Shaping a nanobody against a talin 1-like rod-segment domain

The starting design was a 119-residue nanobody set against the helices of a talin 1-like rod-segment domain-containing protein from jawed vertebrates. Every structure and binding effect described here was computed, not measured.

Target: MLFLFISSSFPLSLSPPLRDKAPGQRECDCSIDNINRCIRNIEQASLAAVSQNLASRDDISLEALQEQLTSTVQEIGYLIDPISTAARGEAAQLGHKVTQLAGYYEPLIRASVGVASKLQVHQQQMAFLDQTKTLAESALQMIYAAKEGGGNPKVWKNMGDRAKISCH

Starting nanobody: QVQLQESGGGLVQAGGSLRLSCAASGTIFSTKMLGWYRQAPGKQREWVAGITSSGDTGYADFVKGRFTISRDNAKNTVFLQMNSLKPEDTAVYYCNRLFDMISGGRSPWGKGTQVTVSS

Predicted complex (target, then binder):
């Protein structure tokens, strides 16, 4: 069972790409964009589910999808403490860890939509996809905190606490 | 907590139009997916239209091309423009989050707004 951390607002980044940004900042911006794209894909799947048009993944079994989902959630979970640690004093590593975290969201969404496509009740499909969306929104909240906190211990502590709440 | 209040229903002749509004009180829900549902007497409540946080829309087949959902996040309002109305569209119309997480699909429903289409 996924645990949820809900953010009520994370705006899309409107910052122009600047050639002088530190590498960790650019990686966070790219990761935010990737996760926002994943959220949009989740919402598209949710619209399909509510209209009873979510296409079934006939190419793969429910058991295989559940294994992919579980493995992906575990990998995301393993990154939470390293990101918190890197945010407190390893800025270059923060960019690498955030990029690694964001990279799991495309396969997470793919597995999650696949599982939802095999649920028989569209309300169950919607509930599952909404939980997945909330997990992605929690990742955005964590990455924004990492970008804006710098060396601020209170922001890093809050980021770590929010990340731990997001894991199942 | 968010309270949703539907309005804009009424009696209209077949072929006519109505615009429904759904005002939220309390917390803004600009990041939420929203939808319209309807329930005719003796029938189960059914989804009519939905709109994502980014403005993408979806419609049930039975309203295709006749209804348009929209949202105004600054006013916390969702609209349903209903054109070319048919007697079969007679129902109480409800708005809600497209799927409310809080109760696993048992989200509180408002009082709705009655739409009656005469032949």
């Amino acid at each position: 069972m996924l645990f949820l951390f809900i953010s009520s607002s994370f705006p899309l980044s409107l910052s122009p790409p600047l050639r002088d940004k530190a590498p960790g900042q650019r990686e966070c911006d790219c990761s935010i964009d990737n996760i926002n794209r994943c959220i949009r894909n989740i919402e598209q799947a949710s619209l399909a589910a509510v209209s009873q048009n979510l296409a079934s993944r006939d190419d793969i079994s429910l058991e295989a999808l559940q294994e992919q989902l579980t493995s992906t959630v575990q990998e995301i979970g393993y990154l939470i403490d390293p990101i918190s640690t890197a945010a407190r004093g390893e800025a270059a590593q923060l960019g690498h860890k955030v990029t690694q975290l964001a990279g799991y969201y495309e396969p997470l969404i793919r597995a999650s939509v696949g599982v939802a496509s095999k649920l028989q009740v569209h309300q169950q499909q919607m509930a599952f996809l909404d939980q997945t969306k909330t997990l992605a929104e929690s990742a955005l909240q964590m990455i924004y905190a990492a970008k804006e906190g710098g060396g601020n211990p209170k922001v890093w502590k809050n980021m770590g606490d929010r990340a731990k709440i997001s894991c199942h | 907590q968010v309270q949703l209040q539907e309005s804009g229903g009424g009696l209209v002749q077949a072929g006519g139009s109505l615009r429904l509004s759904c005002a939220a009180s309390g917390t803004i829900f600009s990041t939420k997916m929203l939808g319209w549902y309807r329930q005719a007497p003796g029938k189960q409540r059914e989804w009519v239209a939905g709109i994502t946080s980014s403005g993408d829309t979806g419609y049930a087949d039975f309203v295709k091309g006749r209804f348009t959902i929209s949202r105004d996040n600054a006013k916390n309002t969702v609209f349903l423009q209903m054109n070319s109305l048919k007697p079969e569209d007679t129902a109480v119309y409800y708005c809600n989050r497209l799927f409310d997480m809080i109760s696993g699909g048992r989200s509180p429903w408002g009082k709705g707004t009655q739409v009656t289409v005469s032949s």

Numbering runs sequentially along each chain, without an antibody scheme. In CDR1, the binder's M33 lay against target E43, S46 and L47, and the T31 backbone hydrogen-bonded to K133. In CDR2, T52 rested on target E43 and L47, while S53 and D56 hydrogen-bonded to E43 and Q44, respectively. Framework W47 covered target V50 and S51. In CDR3, L98 met target V50 and M126, and F99 met M126 and A127. All replacements below were in the binder, and their contact partners were target residues.

1. F99Y+G105K changed the ring resting on M126 and A127, along with a glycine that had no lasting target contact. The variant was predicted to engage the target about as tightly as the starting design, which remained the parent sequence. Y99 lay against A127 and D130, and K105 found no steady partner, suggesting that another aromatic ring could serve at 99.

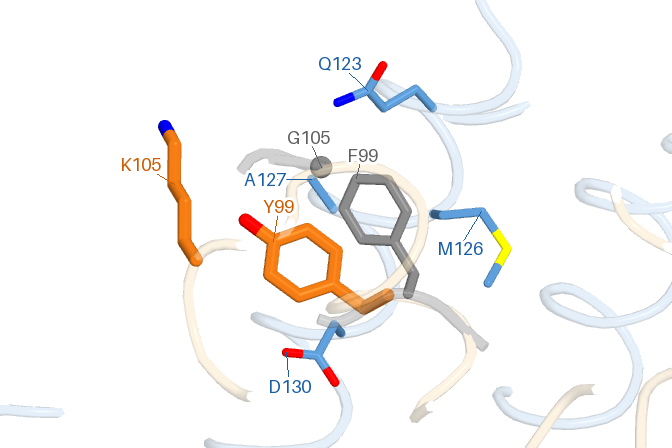
F99Y+G105K near target Q123, M126, A127 and D130, with old side chains gray, new ones orange and target residues blue. Here and below, any dashes link polar atoms that lie close in one sampled model; the text counts only contacts that most of the models share.

2. T31I+F99H altered the residue whose backbone bonded to K133 and the ring on M126 and A127. With both introduced, the modelled interaction persisted at about the same strength, and the parent sequence stayed. The pose shifted, with I31 grazing K133 and H99 resting on D130, so the new arrangement may have offset the lost contacts.

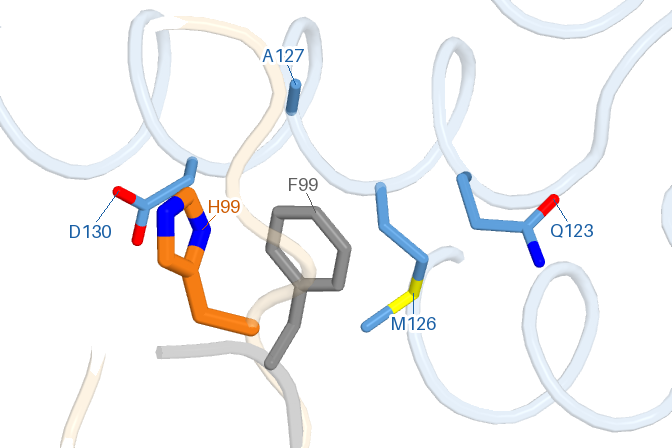
F99H beside target Q123, M126, A127 and D130.

3. S53E+F99D replaced the serine bonded to E43 and the ring on M126 and A127. The pair was expected to weaken binding greatly and was dropped. No reliable pose emerged. Carboxylates near the acidic E43 and D130 could have been repelled, though neither replacement was tested alone.

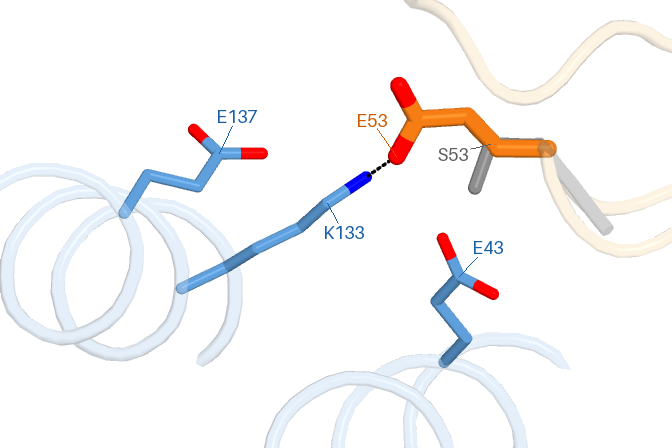
S53E with target E43, K133 and E137.

4. M33D+L98Y changed the methionine on E43, S46 and L47 and the leucine on V50 and M126. This binder was predicted to engage the target far less tightly than the parent sequence. Its placement was uncertain. Burying a negative charge beside E43, crowding from the tyrosine, or both could have been responsible.

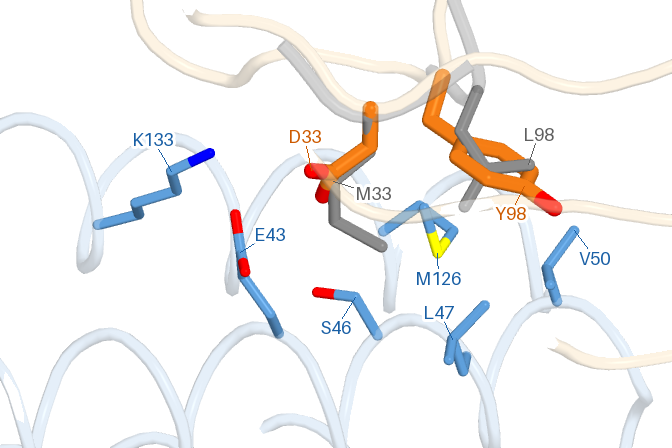
M33D+L98Y overlaid on the parent pose, with target E43, L47, V50 and M126.

5. T52G removed the side chain resting on E43 and L47. Once it was introduced, the computed interaction strengthened, and the variant became the parent sequence. G52 only brushed those residues, so its own contacts did not explain the gain. Losing the branched threonine may have let CDR2 settle better against the helix.

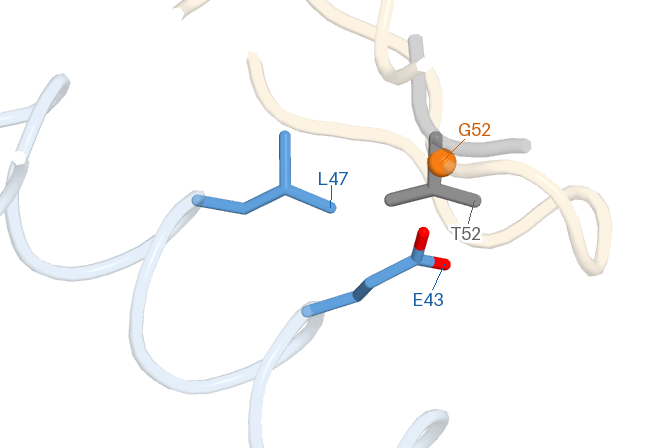
T52G beside target E43 and L47.

6. S53P replaced a serine that now hydrogen-bonded to E43 through both backbone and side chain. It was expected to weaken binding sharply and was not kept. P53 still touched E43 but made neither bond. Proline has no backbone NH or hydroxyl to offer a carboxylate, which probably accounted for the loss.

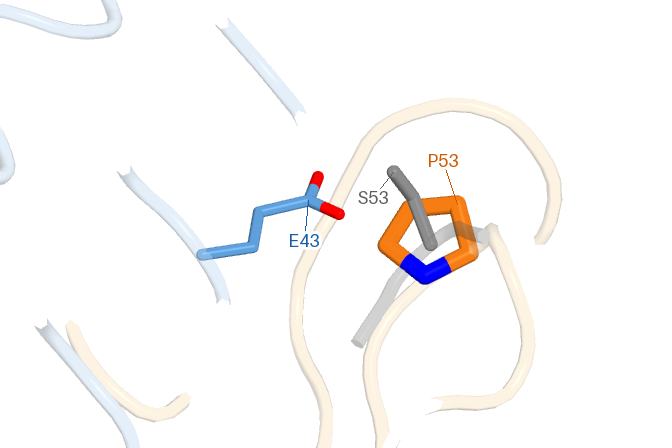
S53P beside target E43.

7. G52R+M101K changed the glycine skimming E43 and L47 and a CDR3 methionine that lay on A127 and D130, its backbone bonded to D130. The variant was predicted to hold the target far less tightly than the parent sequence and could not be placed reliably. Although positive charges might seem suited to this acidic surface, arginine probably lacked room at 52; the lysine's share was unresolved.

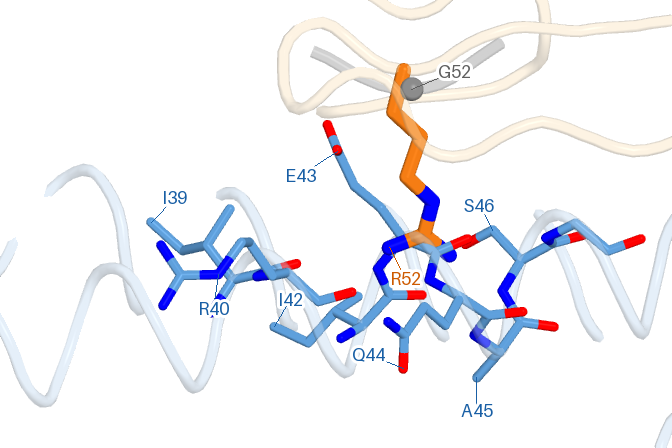
G52R overlaid on the parent pose, with target residues I39 through L47.

8. M33H+D100H replaced the methionine on E43, S46 and L47 and an aspartate close to the like-charged D130. With these in place, the modelled interaction weakened greatly, and the pair was discarded. No dependable pose was found. Any relief of repulsion at 100 may have been outweighed by a rigid, polar ring at 33.

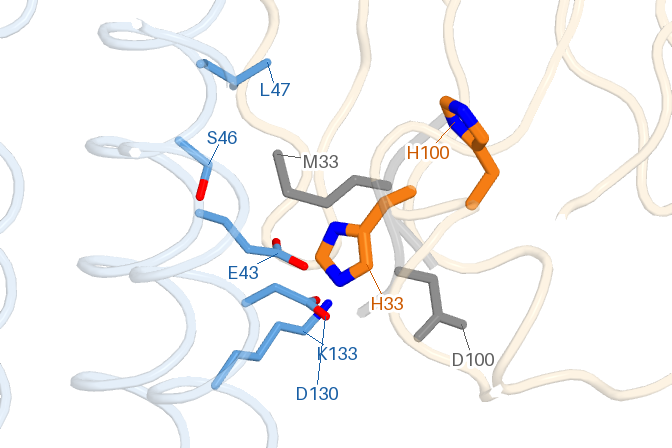
M33H+D100H overlaid on the parent pose, with target E43, S46, L47 and D130.

9. M33V changed that same methionine on E43, S46 and L47 by itself. It was expected to weaken binding severely and was set aside. The binding geometry became uncertain. Hydrophobicity alone was apparently insufficient: short, branched valine probably could not match methionine's reach and flexibility.

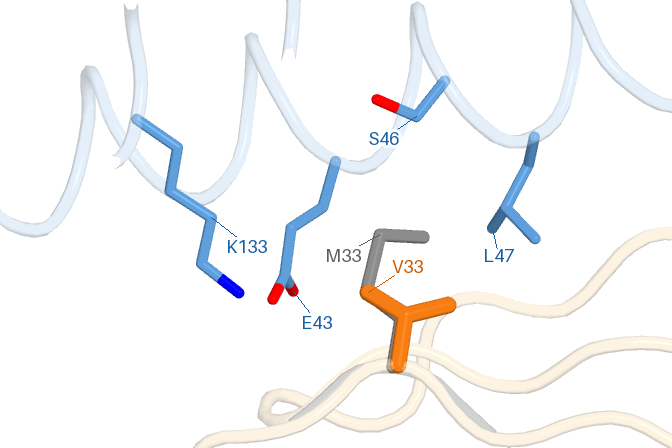
M33V overlaid on the parent pose, with target E43, S46, L47 and K133.

10. S54A+M101P altered a CDR2 serine lying against R40 and the methionine that contacted A127 and D130. The binder bearing both was predicted to engage the target more tightly and became the parent sequence. A54 stayed against R40, whereas P101 merely grazed D130 and lost the backbone bond. These contacts did not explain the gain; proline may have stiffened CDR3, but neither replacement was isolated.

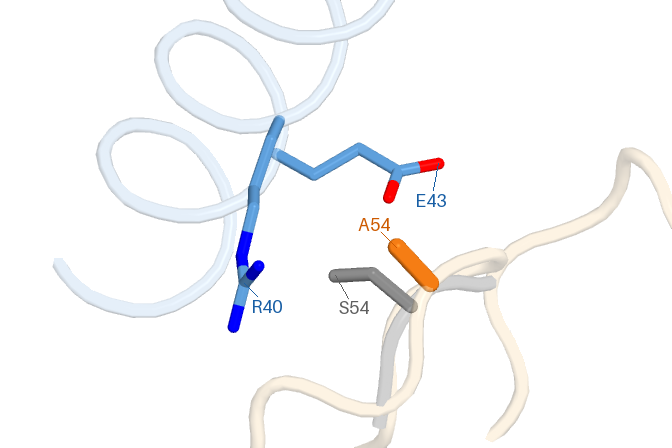
S54A near target R40 and E43.

11. D56W replaced an aspartate that formed a salt bridge with R40 and both touched and hydrogen-bonded to Q44. Once it was introduced, the computed interaction weakened greatly, so D56 stayed. The variant had no trustworthy pose. Tryptophan likely forfeited the charge pairing while adding bulk at a polar site.

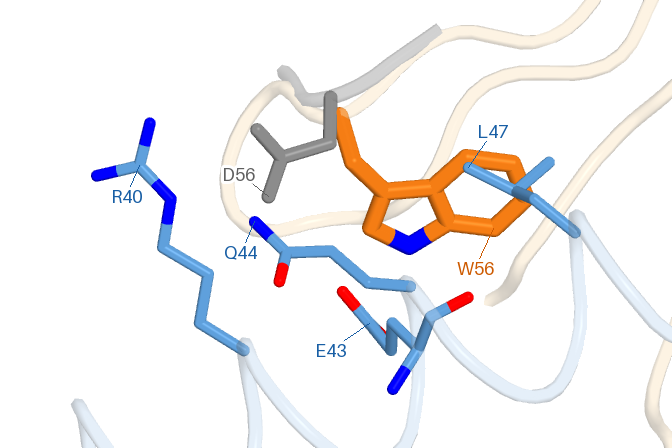
D56W overlaid on the parent pose, with target R40, E43, Q44 and L47.

12. F99L exchanged the ring that by then spanned Q123, M126, A127 and D130. It was expected to weaken binding and was not carried forward. L99 kept the other partners but lost Q123, and binder D56 no longer rested against Q44. A broad, flat ring probably covered this patch better than leucine.

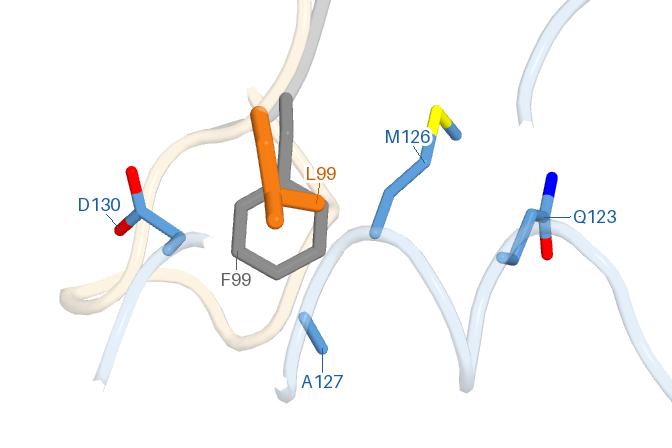
F99L with target Q123, M126, A127 and D130.

13. T57D+F99I changed a threonine in glancing contact with L47 and the same ring across Q123, M126, A127 and D130. This variant was predicted to bind less tightly than the parent sequence. D57 still only skimmed L47, while I99 reached just M126 and D130. That fitted a preference for an aromatic ring, although D57 may have contributed.

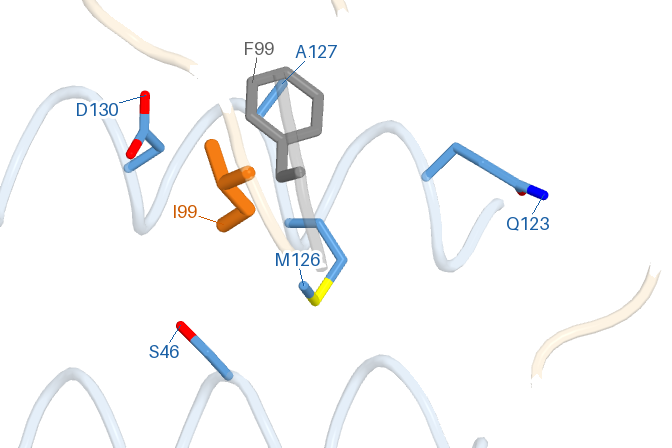
F99I with target S46, Q123, M126, A127 and D130.

14. G58A+R106L replaced a CDR2 glycine that brushed L47 and a CDR3 arginine without a steady partner. With both introduced, the modelled interaction strengthened, giving a new parent sequence. A58 sat against L47, while L106 made no lasting contact. A methyl group meeting leucine was a plausible source of the gain, though an indirect effect of R106L could not be excluded.

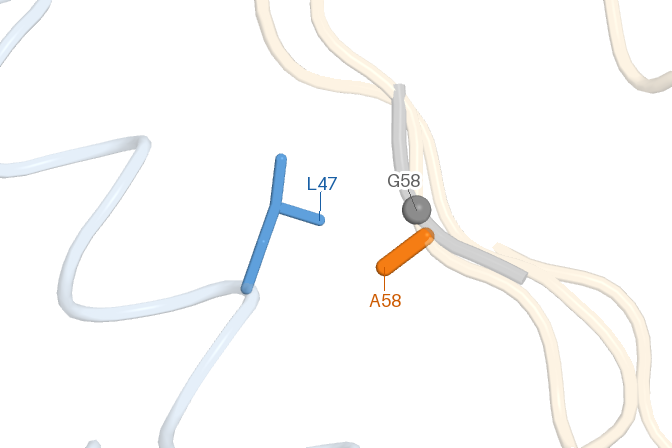
G58A beside target L47.

15. G50I+G52S added side chains to two glycines that lightly touched L47, with G52 also near E43. The pair was expected to weaken binding greatly and was dropped. No convincing pose remained. Either side chain might have held CDR2 away from the helix.

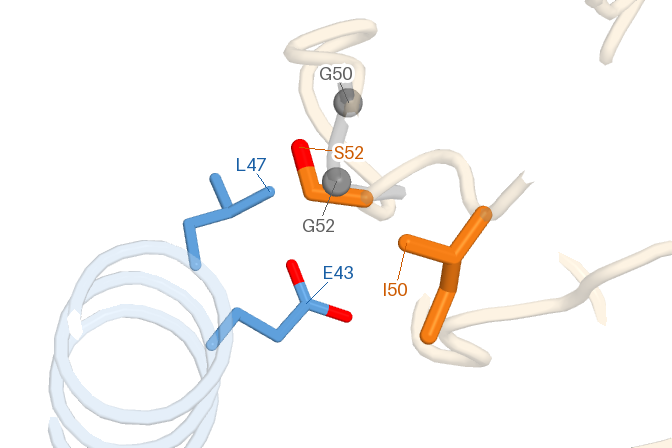
G50I+G52S near target E43 and L47.

16. G52H changed only the glycine skimming E43 and L47. The resulting binder was predicted to engage the target far less tightly than the parent sequence, and its position was unresolved. Together with the threonine, arginine and serine variants, this suggested little room for a side chain at 52.

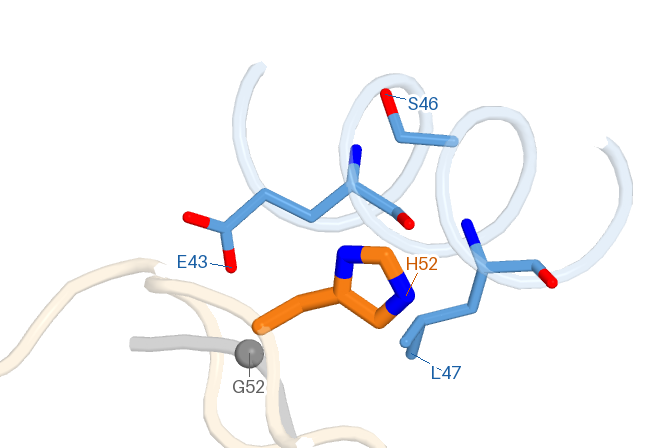
G52H overlaid on the parent pose, with target E43, S46 and L47.

17. G50Y put a ring on the other glycine grazing L47. Once it was introduced, the computed interaction weakened sharply, and G50 was retained. The variant lacked a reliable pose. As may have happened with isoleucine, the added bulk probably blocked a close approach to L47.

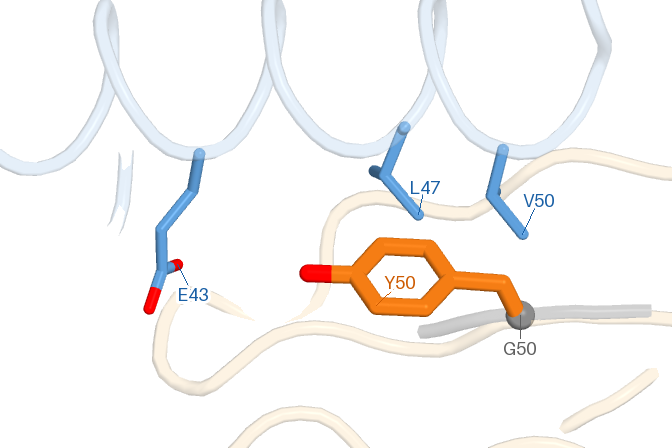
G50Y overlaid on the parent pose, with target E43, L47 and V50.

The best design overall was variant 14, carrying T52G+S54A+G58A+M101P+R106L. It was predicted to bind far better than the starting design, with a confidently modelled interface.

Final nanobody: QVQLQESGGGLVQAGGSLRLSCAASGTIFSTKMLGWYRQAPGKQREWVAGIGSAGDTAYADFVKGRFTISRDNAKNTVFLQMNSLKPEDTAVYYCNRLFDPISGGLSPWGKGTQVTVSS

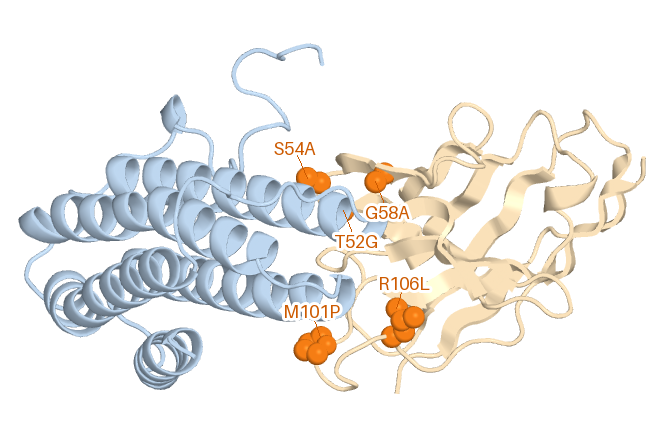
The final complex, with the target pale blue, the binder pale orange and side chains that differ from the start as orange spheres.

The predictions favored a binder with small residues facing target E43 and L47: glycine at 50 and 52, and alanine at 58. Around them, they favored a long, flexible methionine at 33, a serine at 53 donating hydrogen bonds to target E43, and an aspartate at 56 pairing with target R40. Position 99 appeared best served by an aromatic ring over target M126, A127 and D130. Binder W47, never varied, and the T31 backbone completed the interface. A54 with P101, and A58 with L106, were supported only as pairs. The predictions argued against bulk at 50 or 52, proline at 53, tryptophan at 56, shorter or polar residues at 33 and aliphatic ones at 99, and, less certainly, against new negative charges near target E43 and D130.